# Substitutions in a nanobody against a putative pre-16S rRNA nuclease

The target was a putative pre-16S rRNA nuclease from Alphaproteobacteria.

Target sequence: MRQTLSPGDRVIGIDFGDRKIGLAISDGLRTVASPIETLVRGKRFADDVPRLREVFAERDVKAIVLGWPLQMDGTPGPRCQATIAFARNLRTLAGIDLPTLLWDERLTSSMVEKFLIGEMDMTRGKRRKIVDQMAAVVILQSALDAL

Starting nanobody, numbered sequentially: QVQLQESGGGLVQAGGSLTLSCAVSGLTFSLYVMGWFRQAPGKEREFVAAISSSGGSTYYTDSVKGRFTISRDNAKNTVFLQMNSLKPEDTAVYYCAASRIVIANYKHWDLVVDYWGQGTQVTVSS

Backbone model:
Amino acid sequence: MRQTLSPGDRVIGIDFGDRKIGLAISDGLRTVASPIETLVRGKRFADDVPRLREVFAERDVKAIVLGWPLQMDGTPGPRCQATIAFARNLRTLAGIDLPTLLWDERLTSSMVEKFLIGEMDMTRGKRRKIVDQMAAVVILQSALDAL
Amino acid sequence: QVQLQESGGGLVQAGGSLTLSCAVSGLTFSLYVMGWFRQAPGKEREFVAAISSSGGSTYYTDSVKGRFTISRDNAKNTVFLQMNSLKPEDTAVYYCAASRIVIANYKHWDLVVDYWGQGTQVTVSS
Repeated sequence: MRQTLSPGDRVIGIDFGDRKIGLAISDGLRTVASPIETLVRGKRFADDVPRLREVFAERDVKAIVLGWPLQMDGTPGPRCQATIAFARNLRTLAGIDLPTLLWDERLTSSMVEKFLIGEMDMTRGKRRKIVDQMAAVVILQSALDAL
Repeated sequence: QVQLQESGGGLVQAGGSLTLSCAVSGLTFSLYVMGWFRQAPGKEREFVAAISSSGGSTYYTDSVKGRFTISRDNAKNTVFLQMNSLKPEDTAVYYCAASRIVIANYKHWDLVVDYWGQGTQVTVSS
């Protein structure tokens, strides 16, 4: 993964959920992750393709980090299978043919939500949107830190 | 269509060496992470090693680190596994694999495999 990247190349982090897709972007030095947006999923993957293509095309993206949602006991579950299917669909159905890392990131959404409840007085809707965006950032940042 | 053809397997004494090769056709080799898996009798297929599409990064399961070396030649569309200091527990069918998706879990590596080879038997006698 690292050896295929040049200075200035960016990495997108993805938190793939049942209803939403959280997106984050690295800087050109790949040291800091920041949020892009949270996509509300359509009924089919094909409904999401136009927006996914726009997000990737607006940025010089060379790799994907996608959260790999192991169960609390460390084993893969149904969400891991859905995540693999999403990663394959990006390539085969959206034409986003980039090297992809499935990264083990547990507790990201619940940790962020607990912080926001305890430290910020935010509405449920606002809190949910921020939590989704921050989960993708945590996924990407933890991968960048391990490089 | 896509073909992954392993060669170089055989019988070897413990402490010996073998080099496995995998010739790949029908895909754009330079875009794929290449890897080796193995399956011992009565066990599940397990990850052994992988090499990035450029060859710049290599990944190994703990039991083979320091003994096995994965390499690739993108001009020849071939991936290699140099196996040194072989042990009886290395006895297995070894499979070549091609992937676009790497899995990482705190020092544990795996691949989401797109294409498998047919396998080559490696037998290490004690």

Every structure and every change in binding described here was predicted by computer, not measured.

## CDR2 and the target's N-terminus

We begin with G56N, where the predicted call was no difference. The binder's glycine had grazed target Q3. With asparagine, the nanobody sat differently and this position brushed target I117, G118 and D121. One faint contact had replaced another, and the starting design remained the running best.

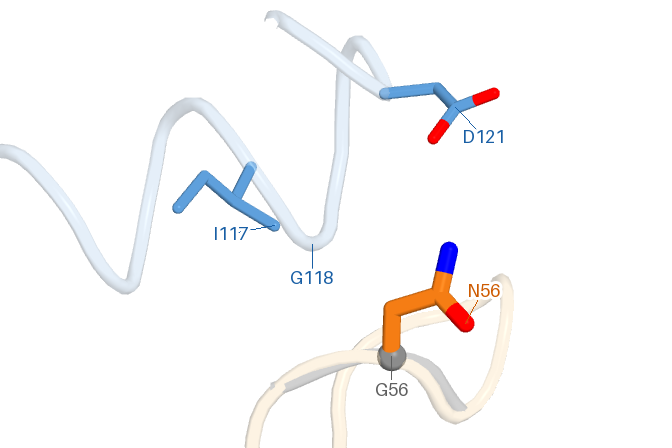
G56N near target I117, G118 and D121, with the old binder laid onto the new pose, the old side chain gray, the new orange and target residues blue. Dashes in these pictures mark polar contacts in a single prediction; the text counts only contacts that most of the models share.

With S54W/V113D, the running best was predicted to remain the better binder. Binder S54 had lightly touched target Q3 and T4, and V113, in CDR3, had skimmed target R88. The variant could not be placed reliably, so we cannot tell whether the bulky ring or the new charge was responsible.

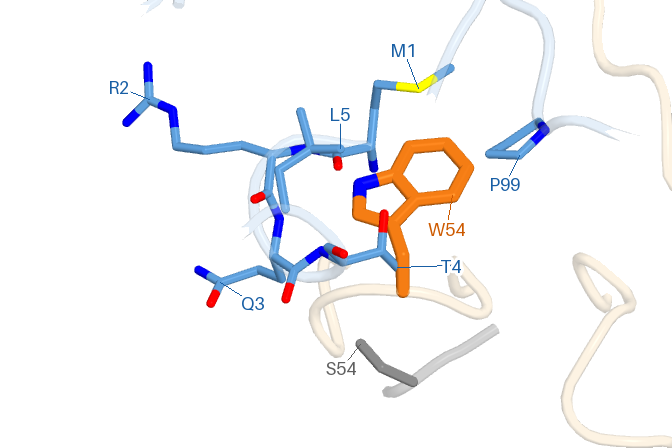
S54W laid onto the earlier design's pose, near target M1 through L5 and P99.

## CDR1 and the CDR3 strand

Taken on its own, V33E appeared to favor predicted binding. Neither side chain at this CDR1 position held a lasting contact with the target, but the nanobody repositioned. In CDR3, H108 gained a hydrogen bond to the target's G74 backbone and packing against P76, while L111 met target W68. Binder R100 lost hydrogen bonds to target D97 and T100, and binder I101 left T100. The benefit was presumably indirect, and V33E was carried forward.

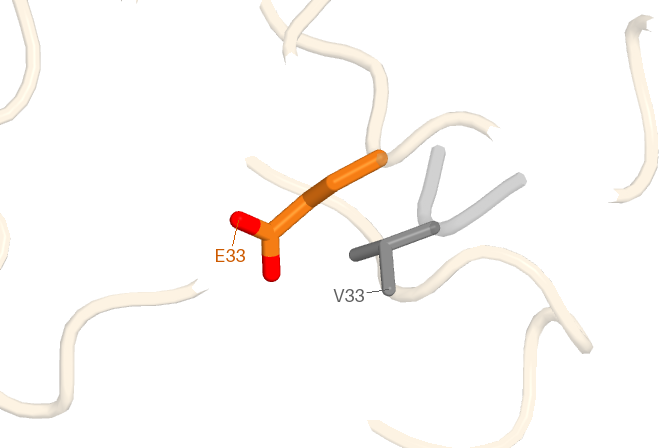
V33E, with no target residue close enough to be drawn.

For V102T, in CDR3, the predicted call was better. Like valine, threonine made backbone hydrogen bonds with target T100 and L102 and rested against target L101. Both are beta-branched and suit strand pairing. Binder I101 lost touch with target A87, so the contacts do not explain the gain. V102T joined the running best.

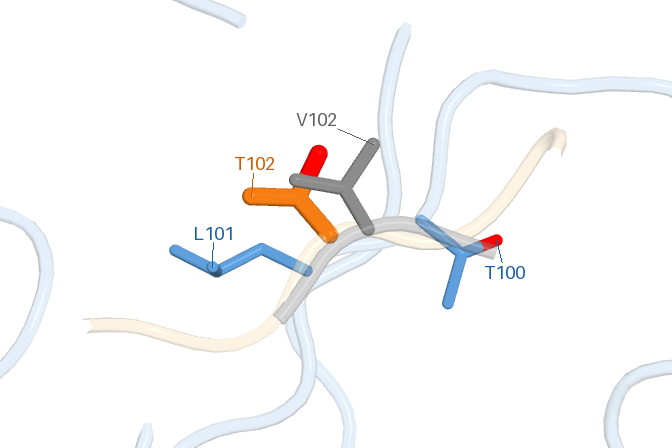
V102T beside target T100 and L101.

## CDR3 and the target loop around P76

K107N/H108E was expected to bind less well than the running best. Binder position 107 made no persistent contact either way. At 108, glutamate hydrogen-bonded to target W68 but gave up histidine's hold on G74 and P76. That exchange may have been costly, though K107N could have contributed.

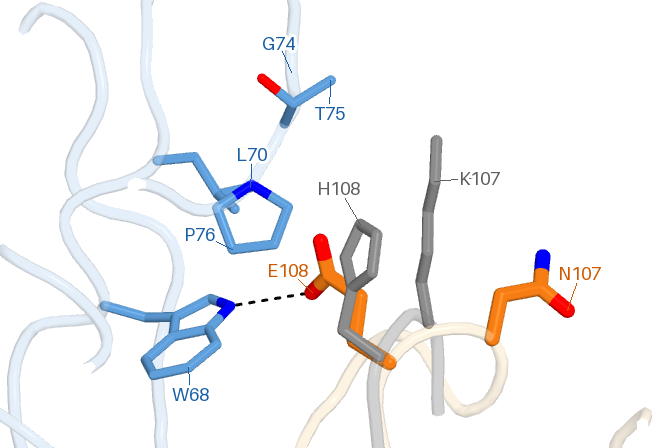
K107N/H108E, with target W68, L70, G74, T75 and P76.

Taken together, S57Y/H108W appeared to disfavor predicted binding. Tyrosine in CDR2 only grazed target R2 and Q3, much as serine had grazed Q3. Tryptophan kept the G74 and P76 contacts and added target T75. Elsewhere, binder A104 gained a backbone hydrogen bond with target L102, but binder D114 lost its salt bridge to target R91, perhaps outweighing those additions.

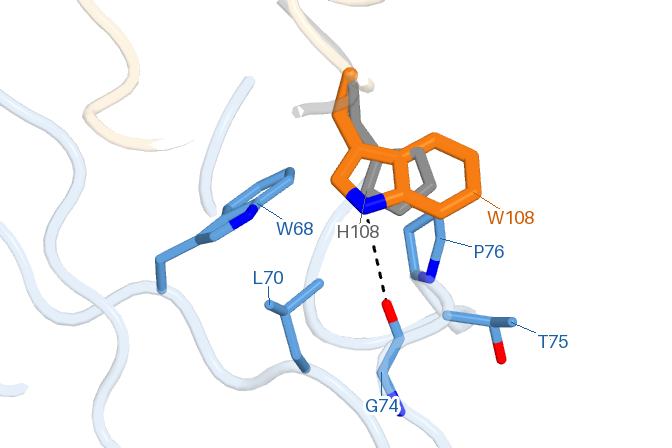
H108W beside target W68, L70, G74, T75 and P76.

For H108L alone, the predicted call was worse. Leucine nestled against target W68, L70 and P76, but its side chain could not replace histidine's hydrogen bond to G74. Extra hydrophobic contact was apparently no substitute for a small polar ring.

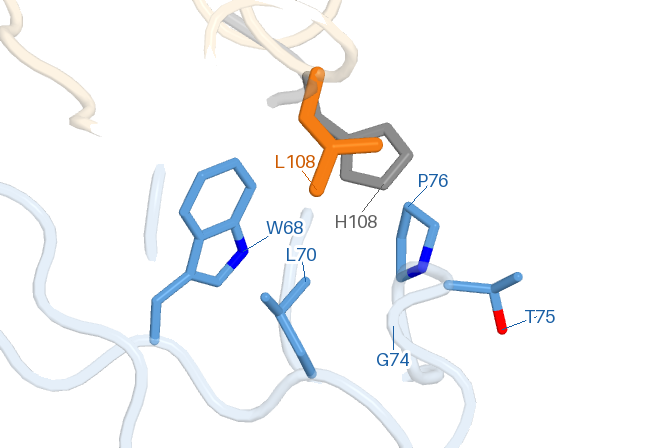
H108L among target W68, L70, G74, T75 and P76.

Against S57G/H108Y, the running best was modelled as the better binder. Glycine gave up serine's faint contact with target Q3, while tyrosine kept both the G74 hydrogen bond and the P76 packing. Those two contacts were thus no guarantee. Either ring size or the CDR2 substitution might have mattered, and H108 stayed.

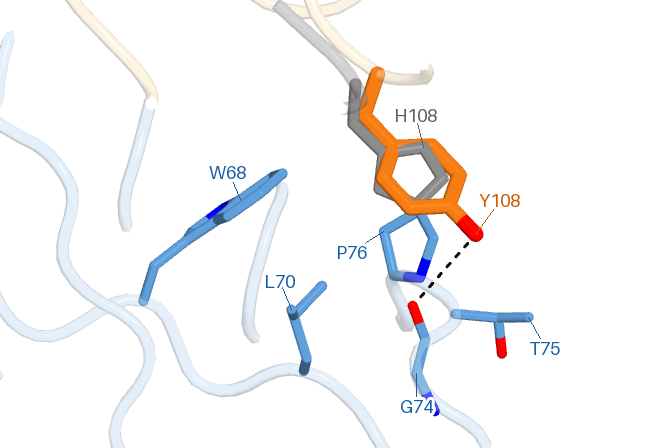
H108Y beside target W68, L70, G74, T75 and P76.

## The target's helices and strand

As a pair, S54K/V112I appeared to weaken predicted binding. Lysine traded the hydrogen bond that binder S54 now made to target Q3 for packing against T4. In CDR3, isoleucine kept valine's contact with target I84 and its backbone hydrogen bond to R88, and also reached L102. The lost hydrogen bond is one possible cause, but neither substitution was isolated.

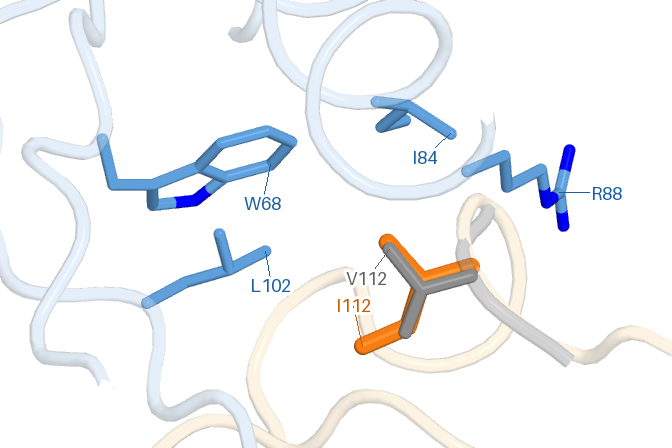
V112I near target W68, I84, R88 and L102.

For L31R/A104P, the predicted call was better. In CDR1, leucine had made no lasting contact, whereas arginine formed a salt bridge with target D97. In CDR3, proline kept alanine's contact with target W103, added L101, and may have stiffened the loop. Binder R100 also regained packing against D97 and a hydrogen bond to its backbone. Both substitutions were carried forward, with the credit undivided.

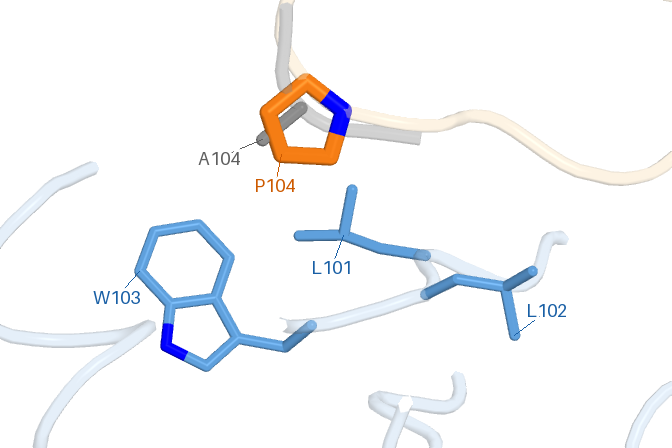
A104P beside target L101, L102 and W103.

## The N-terminal edge and the helix face

With S54D/G56D, the running best was expected to be matched as a binder. Serine had skimmed target Q3, and glycine had hydrogen-bonded to it through the binder's backbone. Both aspartates simply leaned against Q3, suggesting that this edge tolerated negative charge without rewarding it. The pair was not kept.

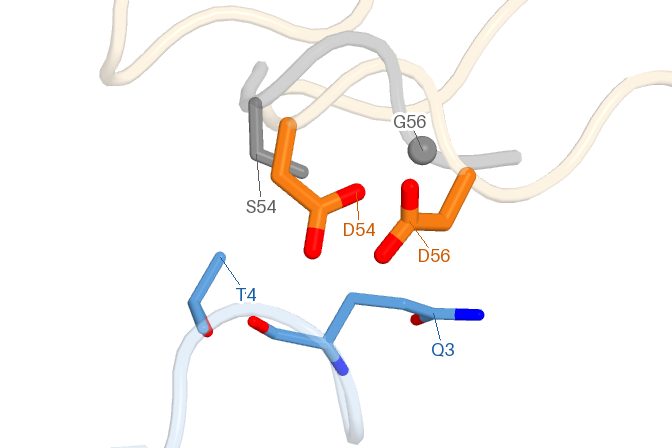
S54D/G56D beside target Q3 and T4.

Taken on its own, G56S appeared binding-neutral in the prediction. Serine replaced glycine's backbone hydrogen bond to target Q3 with packing against the same residue. That bond seemed dispensable, and G56 stayed.

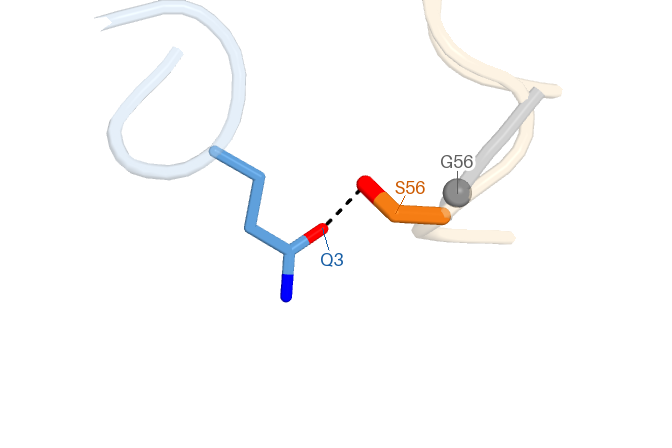
G56S beside target Q3.

For V112P, the predicted call was far worse. Proline made a backbone hydrogen bond to target R88 but lost valine's packing against I84. Binder I101 and L111 picked up target A87 and W68, while binder R100 lost its backbone pairing with target T100. Proline's constrained backbone may have distorted CDR3 as well as removing a hydrophobic contact.

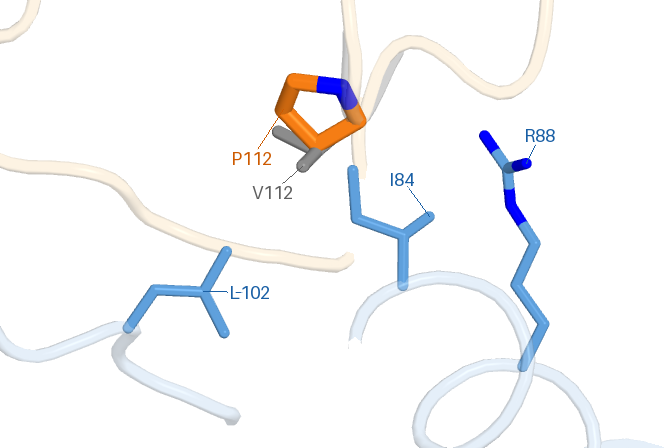
V112P near target I84, R88 and L102.

Against S53R, the running best was predicted to remain the better binder. This CDR2 serine had only brushed target T4, whereas arginine hydrogen-bonded to it and lay against T4 and P99. However, binder R100 lost its pairing with target T100 and came near the like-charged target R91. A gain at the edge seemed to have disturbed the center.

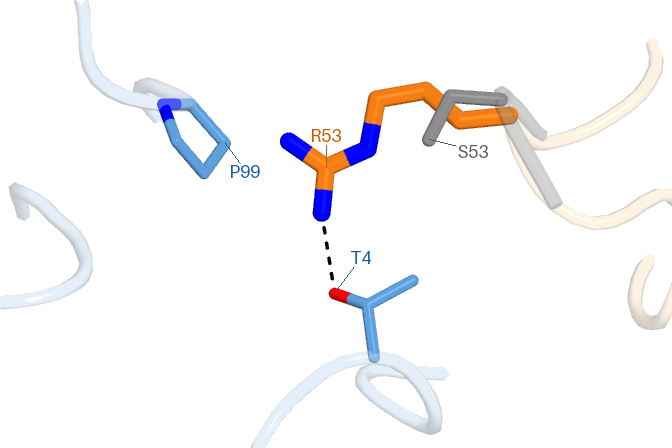
S53R beside target T4 and P99.

On its own, S57R appeared neutral for predicted binding. The binder's backbone hydrogen bond to target Q3 gave way to glancing contacts with M1 and Q3. Position 57 apparently contributed little, and the running best was unchanged.

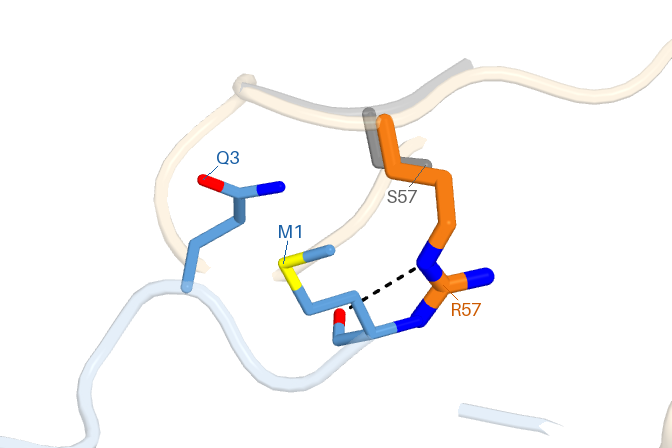
S57R near target M1 and Q3.

## Around target D97 and the adjoining strand

For R100I, in CDR3, the predicted call was far worse. Isoleucine kept the backbone pairing with target T100 and the packing against R91, D97 and L98. It lost arginine's contact with P99, its salt bridge to D97 and its hydrogen bond to that residue's backbone. Binder R31 picked up a similar hydrogen bond, apparently without compensating. Arginine's charge and reach probably both mattered.

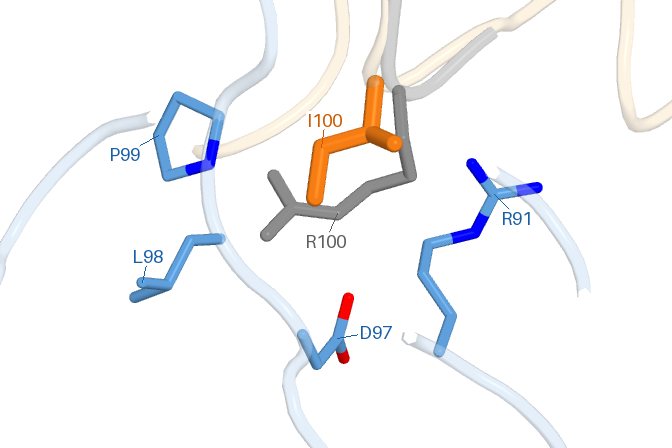
R100I among target R91, D97, L98 and P99.

Faced with R31L/P104G, the running best was predicted to be much the better binder. Leucine abandoned the salt bridge to target D97. Glycine lost proline's contacts with target L101 and W103 and merely grazed L102. Binder V112 gained a backbone hydrogen bond to target R88, but binder R100 lost its D97 packing and its hydrogen bonds to D97 and T100. Lost charge and added flexibility could each have contributed.

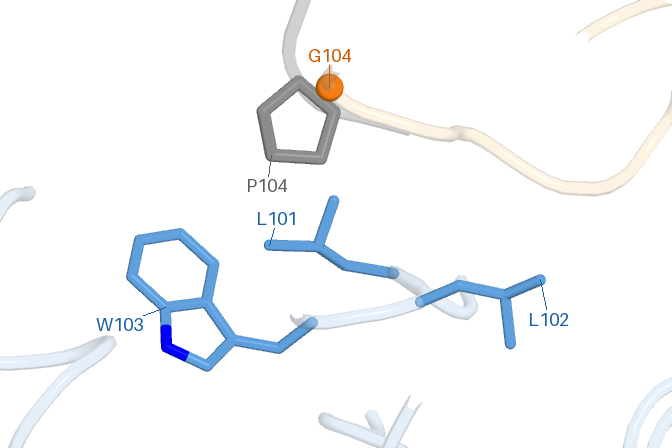
P104G near target L101, L102 and W103.

## What this target wants from a binder

The overall best design carried L31R/V33E/V102T/A104P. It had a confidently modelled interface and was predicted to bind far better than the start.

Final sequence: QVQLQESGGGLVQAGGSLTLSCAVSGLTFSRYEMGWFRQAPGKEREFVAAISSSGGSTYYTDSVKGRFTISRDNAKNTVFLQMNSLKPEDTAVYYCAASRITIPNYKHWDLVVDYWGQGTQVTVSS

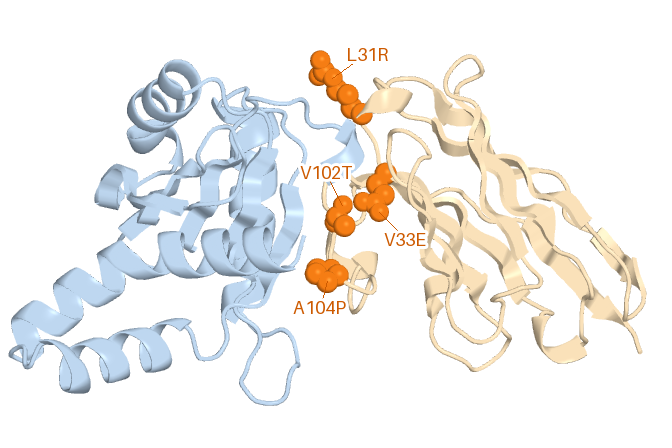
The final complex, with the target pale blue, the binder pale orange and side chains that differ from the start as orange spheres.

The predictions favored a CDR3 that paired with the target's strand at T100 and L102. In the binder, that meant threonine at 102, flanked by hydrophobic I101 and I103, with P104 against target L101 and W103. They favored arginine at binder position 100 to engage target D97, joined by R31, although R31 and P104 were only ever changed together. Glutamate at 33 helped without a direct contact.

Further along CDR3, the favored design placed H108 and L111 against target P76, hydrophobic V112 against I84, and acidic D114 between R88 and R91.

The predictions argued against proline at binder position 112, isoleucine at 100, arginine at 53, and pairing leucine at 31 with glycine at 104. Every variant that replaced H108 also fared worse, though only leucine was tested alone. CDR2 tolerated several substitutions near target Q3 but rewarded none, and added contacts were not favored when the binder's R100 lost its hold.